# An antibody Fv against a DUF2116 family Zn-ribbon protein

The target is a DUF2116 family Zn-ribbon domain-containing protein from Chryseobacterium sp. GCR5, possibly just one domain of it.

Target sequence: MDMNCKECNAKMVGRSDKKFCDDFCRNTFNNRQNRDYSNLMRTTHNTLRRNHRILMNTLLKENNLSVSELAGLGFEFGYCTSMHKEKDGQPKHIVYDLVYEIGPFNQVFIRRNS

Starting Fv: VH: QVQLQQSGPEDVKPGASVKISCKASGYSFTSSSYDMNWVKQSPGKGLEWLAHIFSRNNIFYNPSLKSRATLTVDKSSSTVYLELRSLTSEDSSVYYCARHESDSPSLFMAYWGQGTTVTVSS VL: DIVMTQTPSSLPVSLGDQASISCRSSQSLPPYFGIYNTEWYLQKPGQSPKLLIYKVSNRFSGVPDRFSGSGSGTDFTLKISRVEAEDLGIYYCFQYLTAPLTFGAGTKLELK

Backbone model:
Amino acid sequence: MDMNCKECNAKMVGRSDKKFCDDFCRNTFNNRQNRDYSNLMRTTHNTLRRNHRILMNTLLKENNLSVSELAGLGFEFGYCTSMHKEKDGQPKHIVYDLVYEIGPFNQVFIRRNS
Amino acid sequence: QVQLQQSGPEDVKPGASVKISCKASGYSFTSSSYDMNWVKQSPGKGLEWLAHIFSRNNIFYNPSLKSRATLTVDKSSSTVYLELRSLTSEDSSVYYCARHESDSPSLFMAYWGQGTTVTVSS
Amino acid sequence: DIVMTQTPSSLPVSLGDQASISCRSSQSLPPYFGIYNTEWYLQKPGQSPKLLIYKVSNRFSGVPDRFSGSGSGTDFTLKISRVEAEDLGIYYCFQYLTAPLTFGAGTKLELK
């Protein structure tokens, strides 16, 4: 029965639950897994940072714009740090220290989260 | 408490223009949103929404105005203006300004001005 | 344009009666990002309109709990459980889903 190392794919001998041929392969595999998580988190964080920059630059001019205008600036609507509903059902989207809410006429209202 | 004070009545001839003011107190346009609705009510008739200003670059007009209206804002005096041009007798109405309670996008008209009567007569 | 059709145009009542006012939109008015898009206003003679109900069913501050709003899609209703003299006047429904924003034609609540 062939058992193959999860990292280098070399044939192994030993117990049937052995997964790596040595400590080097185990450490390499585990380090790559950790780097993949770090890349995912960094990519998400960078998207949130870009969203935050877009909201901040908009707020410094006026406190609202249309959904279409916000999308045209490259805003990613799927990325916020949290989302809450107010008592009246109004969704409140939080991107770090900024809040945006979508209202009638497809207007997006931006303010600081105090 | 938020209050909206409108300018006084206007008696004008057909073809003229008027500029109605709506001054907000109880908050400031420099520290809060200045969005405002305008609503028309003809004698013995119902209400008609005319326009909404969200920002100087974000103003929505009812097509019924036929491009004869302009909304402007003076943030330092917390005042919104409605200018109506090329008036006819059909423009004889009471004009209200109205706004919602907060800076949130909930656009219910919680606060109303007292109304400005415009009379267009030959 | 979304047309808001109110019925009845006039509603004679006795004090203490239950009153019901209907508003039907020409297009469905679904919630948009959790924002319900109809309101009810009362205008008494010589006064500016007053907000009663926002977002279909939420009473504005100071509005008595005898007022209730309900509805979805195209059909919306304002109910008054026990009419009082201060409730007399003209009621308007209003939609803000899409421009131009539109009011119903009004329902006059009056004594028999």

The starting design does not settle on the target in any reliable orientation. All structures and binding outcomes here are computed, and none comes from an experiment.

Binder residues carry H: for the heavy chain or L: for the light chain, numbered sequentially along each; target residues have no prefix. Each variant is made from, and compared with, the baseline, meaning the best design so far.

## The heavy-chain loops and CDR-L3

The first variant has glutamine in place of H:Ser33 (CDR-H1) and glycine in place of H:Ser104 (CDR-H3). The predicted outcome for binding is a decline. Neither it nor the start docks convincingly, so contacts cannot explain the difference. Both serines stay.

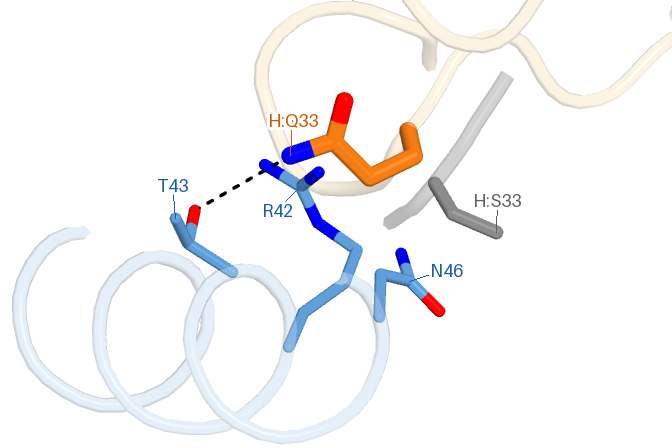
Glutamine in place of H:Ser33 near Arg42, Thr43 and Asn46, with the old binder laid onto the new pose, the old side chain gray, the new one orange and target residues blue. Only one of the repeated predictions is pictured each time, with dashes for its possible hydrogen bonds; some don't hold up in repeat predictions, and the text doesn't count them.

Next come arginine in place of H:Ser32 (CDR-H1), arginine in place of H:Asn57 (CDR-H2) and isoleucine in place of L:Leu101 (CDR-L3). The computed verdict is beneficial. A credible pose appears, with L:Ile101 against Phe105, an aromatic residue in a target loop. H:Arg32 only grazes Leu59 and Ile110, and H:Arg57 makes no lasting contact. The credit cannot be divided, and all three enter the baseline.

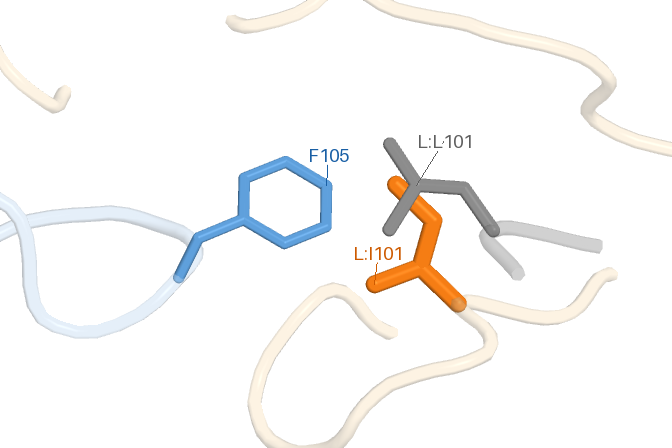
Isoleucine in place of L:Leu101, beside Phe105.

It would seem that tryptophan in place of H:Phe60 (CDR-H2), with tyrosine in place of H:Asp103 (CDR-H3), leaves predicted affinity lower. In the baseline, H:Phe60 lies against Phe105 and Gln107, while H:Asp103 just brushes Phe109. The variant has no dependable pose. Both new side chains are larger, so crowding is plausible, though either could be responsible. Neither is kept.

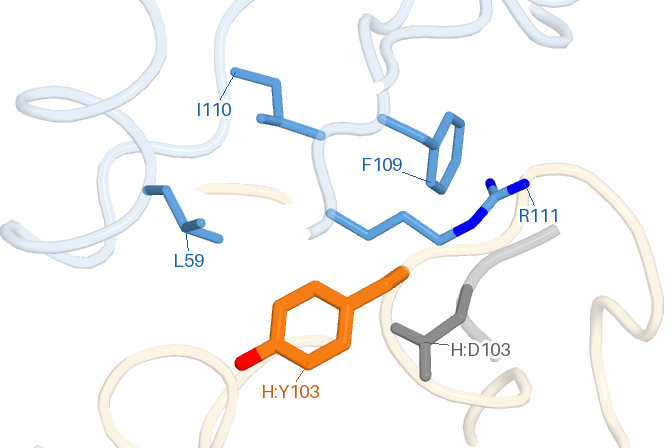
Tyrosine in place of H:Asp103, with Leu59, Phe109, Ile110 and Arg111.

## CDR-L1 and the surface around Pro91

What glycine in place of H:Arg56 (CDR-H2), leucine in place of H:Phe60 and tyrosine in place of L:Phe33 (CDR-L1) produce together is weaker modelled binding. Baseline H:Arg56 rests along the Glu62–Asn64 loop and hydrogen-bonds to the backbone of Asn63. L:Phe33 meets Met83 and Pro91, and its backbone bonds to Lys85. With these positions and H:Phe60 disturbed at once, the docking becomes uncertain. The baseline stands.

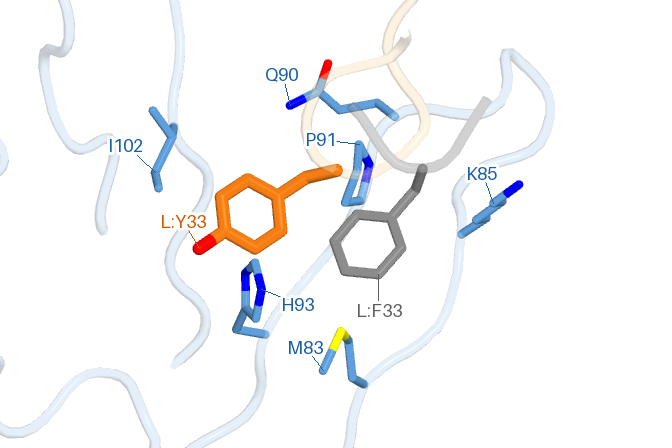
Tyrosine in place of L:Phe33, laid onto the earlier pose near Met83, Lys85, Pro91 and His93.

Histidine in place of H:Ser104, histidine in place of L:Tyr32 (CDR-L1) and lysine in place of L:Tyr96 (CDR-L3), versus the baseline: predicted weaker. H:Ser104 hardly reaches Phe109, but L:Tyr32 covers Pro91 and hydrogen-bonds to His93, against which it also lies, and L:Tyr96 sits on Pro104. Aromatic rings pair well with proline, and replacing them with more polar side chains may be why no clear pose remains. The set is dropped.

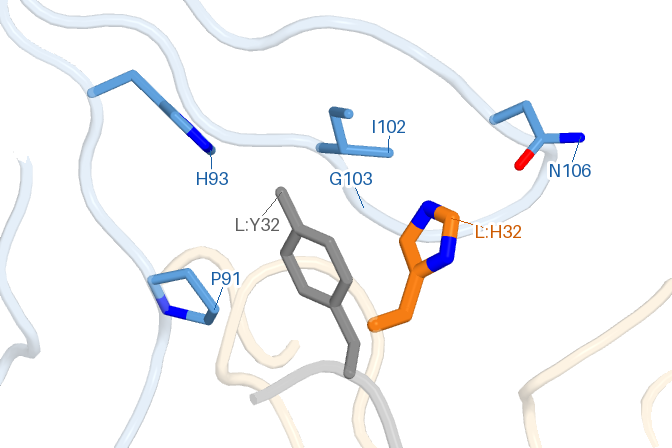
Histidine in place of L:Tyr32, laid onto the earlier pose near Pro91, His93 and Ile102.

Leucine in place of H:Phe60 and tyrosine in place of L:Phe33 return, now with H:Arg56 intact. The expected outcome for binding is a decline. The pose is again unresolved, so this pair does harm even without the glycine. Leucine may cover Phe105 less well than a ring, or the added hydroxyl may suit Met83 and Pro91 poorly. Both phenylalanines stay.

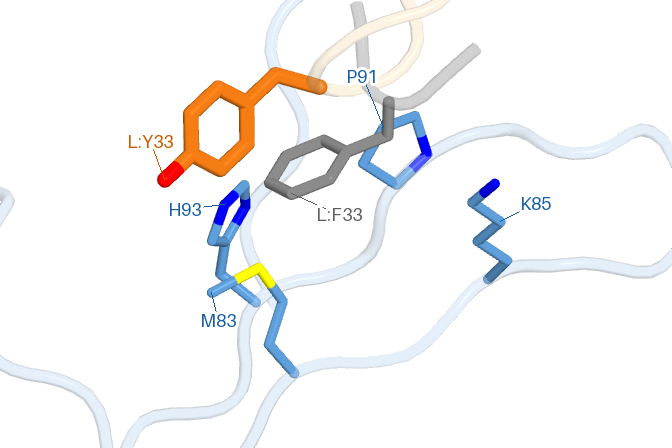
Tyrosine in place of L:Phe33, laid onto the earlier pose with Met83, Lys85, Pro91 and His93.

Another variant carries aspartate in place of L:Pro31 and isoleucine in place of L:Tyr32, neighbours in CDR-L1. The computed verdict is strongly beneficial. The proline had no stable contact, whereas L:Asp31 lies against Ile102. L:Ile32 gives up the tyrosine's contacts with Pro91 and His93 and meets Val67, Phe77 and Ile102, a hydrophobic patch well suited to a branched aliphatic side chain.

The effects spread. L:Phe33 leaves Met83 for Phe77 and Ile102, L:Tyr96 gains a backbone-to-backbone hydrogen bond with Phe105, and H:Arg56 stops leaning on Asn63 and Asn64. Burying the patch probably outweighs those losses, and removing proline may free the loop to reach it. Both substitutions join the baseline.

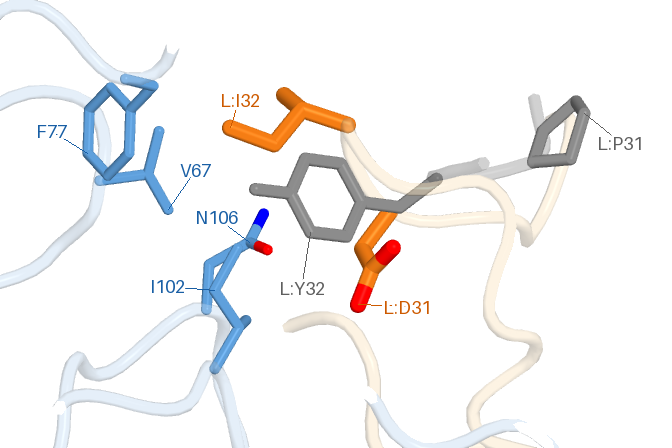
Isoleucine in place of L:Tyr32 and aspartate in place of L:Pro31, with the old binder laid onto the new pose by Val67, Phe77, Ile102 and Asn106.

## The Pro104–Phe109 turn

It would seem that tyrosine in place of H:Ser33, with phenylalanine in place of L:Leu97 (CDR-L3), leaves computed affinity lower. Locally both look productive. H:Tyr33 reaches Phe109, where serine made no steady contact. L:Phe97 keeps leucine's backbone bond to Asn106, leans on that residue and adds a backbone bond to Phe105. H:Arg32 also picks up Glu62.

However, H:Asn58 loses its hydrogen bond to Gln107, H:Phe108 leaves Phe105 and L:Phe33 leaves Phe77. The new contacts apparently cost more elsewhere than they bring, and the baseline is unchanged.

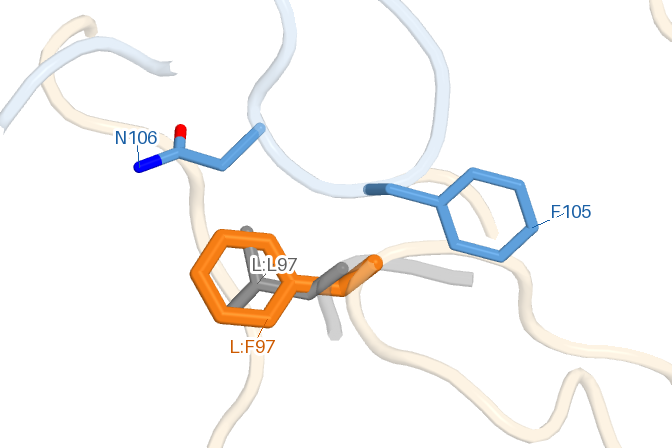
Phenylalanine in place of L:Leu97, beside Phe105 and Asn106.

What that same pair produces when joined by tyrosine in place of H:Phe54 (CDR-H2) is much weaker predicted binding. Baseline H:Phe54 nestles among Pro104, Phe105, Gln107 and Phe109, and this variant has no trustworthy pose. Only one hydroxyl separates it from the previous variant, which suggests that this snug, largely nonpolar site accommodates the group badly. Nothing carries forward.

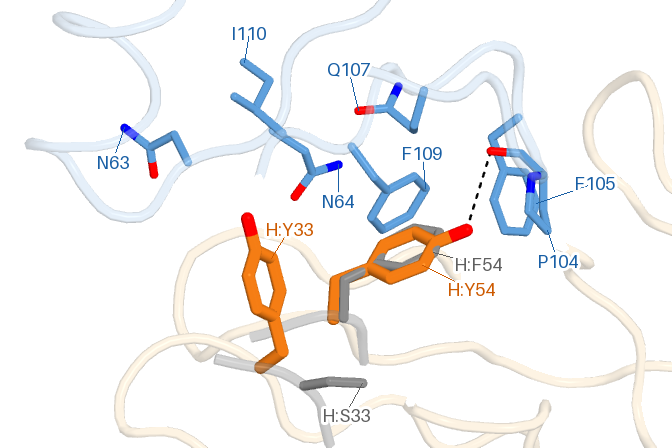
Tyrosines in place of H:Phe54 and H:Ser33, with Pro104, Phe105, Gln107, Phe109 and Ile110.

Tyrosine in place of H:Ser33 and serine in place of L:Tyr96, versus the baseline: weaker in the model. H:Tyr33 meets Phe109 and hydrogen-bonds to the backbone of Ile110. L:Ser96 preserves the backbone bond to Phe105 but loses the ring's contact with Pro104. Although H:Leu107 now touches Pro104, H:Phe108 parts from both Pro104 and Phe105, and H:Ser106 loses its hydrogen bond to Asp88. The L:Tyr96 ring may help organize the packing around this turn. The pair is set aside.

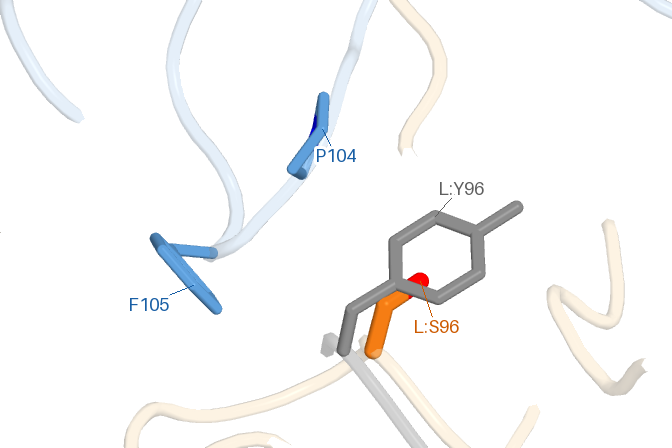
Serine in place of L:Tyr96, beside Pro104 and Phe105.

Tyrosine in place of H:Phe54 is now combined with serine in place of L:Tyr96. The predicted outcome for binding is a steep decline. The pose shifts: H:Tyr54 hydrogen-bonds to Glu101 and lies on Gly103, Pro104 and Phe109, abandoning Phe105 and Gln107. L:Ser96 scarcely reaches Phe105. H:Leu107 gains Pro104, but the bonds to Gln107 and Asp88 disappear and H:Pro105 leaves Phe109. The hydroxyl seems to find a partner at the expense of the wider fit, and neither substitution is kept.

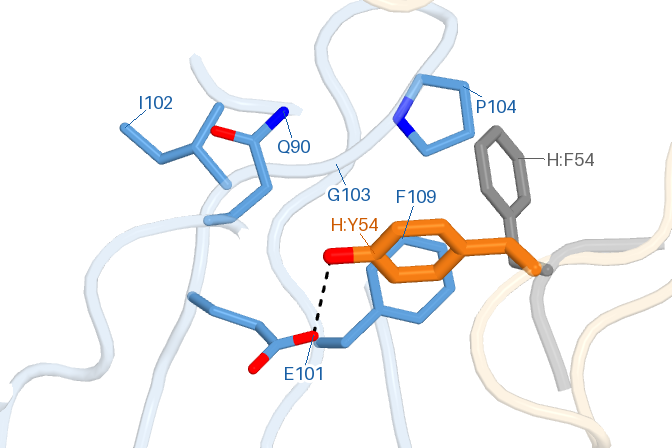
Tyrosine in place of H:Phe54, with the old binder laid onto the new pose near Glu101, Gly103, Pro104 and Phe109.

## Around Ile102 and Phe105

The next variant has methionine in place of L:Ile32 and tyrosine in place of L:Leu97. The computed verdict is strongly detrimental. Methionine only skims Ile102 and Asn106, leaving Val67 and Phe77, and L:Tyr97 loses the backbone bond to Asn106. H:Trp49 and H:His52 come off Phe105, and H:Asn58 no longer bonds to Gln107. Isoleucine's compact shape may matter as much as its hydrophobicity, though the tyrosine could be to blame. The baseline holds.

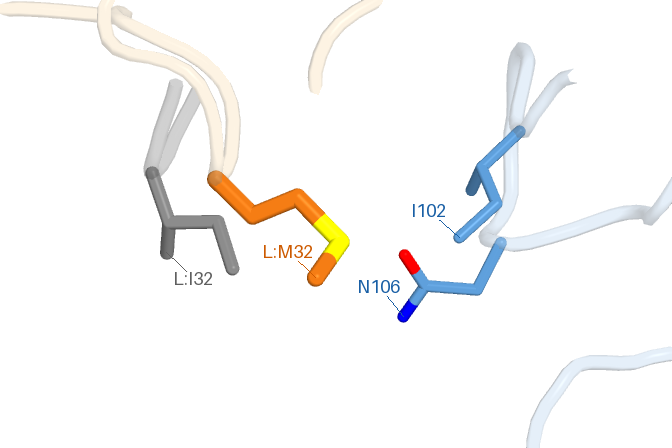
Methionine in place of L:Ile32, with the old binder laid onto the new pose by Ile102 and Asn106.

It would seem that serine in place of L:Asp31, with valine in place of L:Ile101, leaves predicted affinity far lower. Valine still lies against Phe105, as isoleucine does. Serine, however, loses aspartate's contact with Ile102, and neighbouring L:Ile32 loses Ile102 too. This points toward L:Asp31 helping to position CDR-L1, although neither substitution is tested alone. Both are discarded.

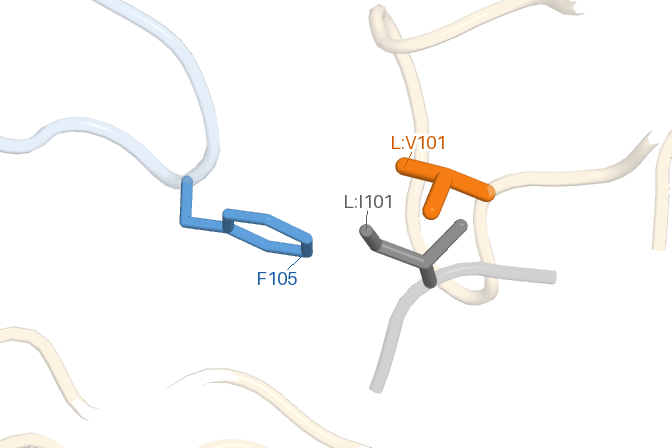
Valine in place of L:Ile101, beside Phe105.

What tyrosine in place of H:Ser33 and glycine in place of L:Ile101 produce is tighter modelled binding. H:Tyr33 again adds a ring against Phe109. Glycine keeps only a faint contact with Phe105, but L:Tyr96 now packs against that residue, and H:Asn58 reaches Asn64. Removing the side chain may let its neighbours settle closer. H:Tyr33 also appears in variants that fall behind, so the gain belongs to the pair, and both are kept.

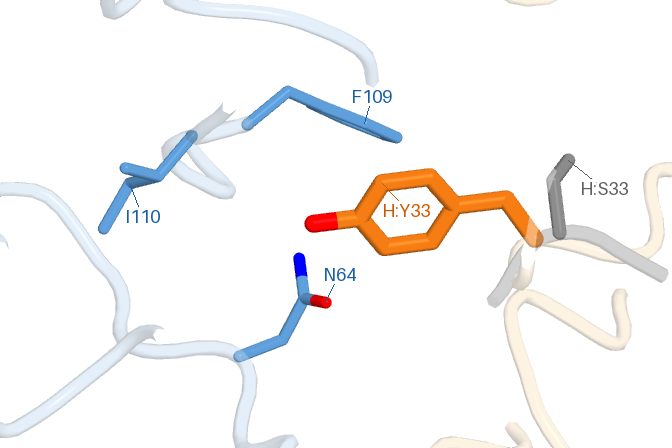
Tyrosine in place of H:Ser33, with Asn64, Phe109 and Ile110.

## The resulting complex

This last variant is the best overall. It is predicted to bind far better than the start, with moderate confidence in its interface.

Final Fv: VH: QVQLQQSGPEDVKPGASVKISCKASGYSFTSRYYDMNWVKQSPGKGLEWLAHIFSRRNIFYNPSLKSRATLTVDKSSSTVYLELRSLTSEDSSVYYCARHESDSPSLFMAYWGQGTTVTVSS VL: DIVMTQTPSSLPVSLGDQASISCRSSQSLPDIFGIYNTEWYLQKPGQSPKLLIYKVSNRFSGVPDRFSGSGSGTDFTLKISRVEAEDLGIYYCFQYLTAPGTFGAGTKLELK

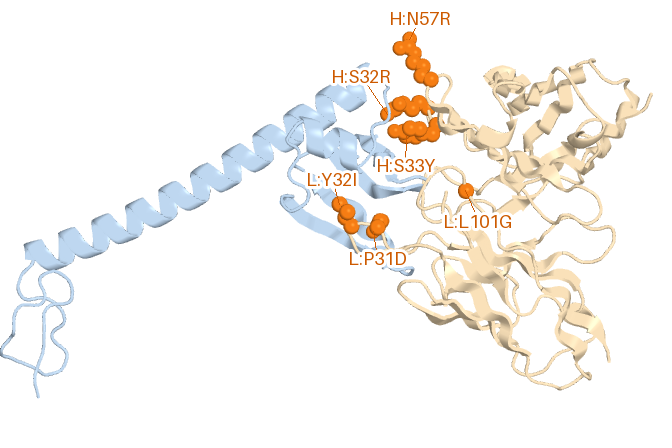
The whole final complex, with the target pale blue, the binder pale orange and side chains that differ from the start as orange spheres.

## What this target wants

The predictions favor an aromatic enclosure around Pro104, Phe105 and Phe109. H:Phe54, H:Phe60, H:Phe108 and L:Tyr96 surround the turn, backed by H:Trp49 and H:His52, while H:Tyr33 covers Phe109 in a design with glycine at L:101.

They also favor nonpolar cover for Val67, Phe77 and Ile102, supplied by branched L:Ile32 and aromatic L:Phe33, with L:Asp31 alongside. Polar anchors complete the fit: H:Asn58 to Gln107, H:Ser106 to Asp88, and the backbones of L:Tyr96 and L:Leu97 to Phe105 and Asn106.

The clearest thing to avoid is tyrosine at H:54. With the caveat that they come in combinations, the predictions also disfavor aromatics at L:97, replacing H:Phe60, L:Phe33 or L:Tyr96, serine at L:31 and methionine at L:32. A new contact appears worthwhile only when the hold on Phe105 and the Ile102 patch survives it.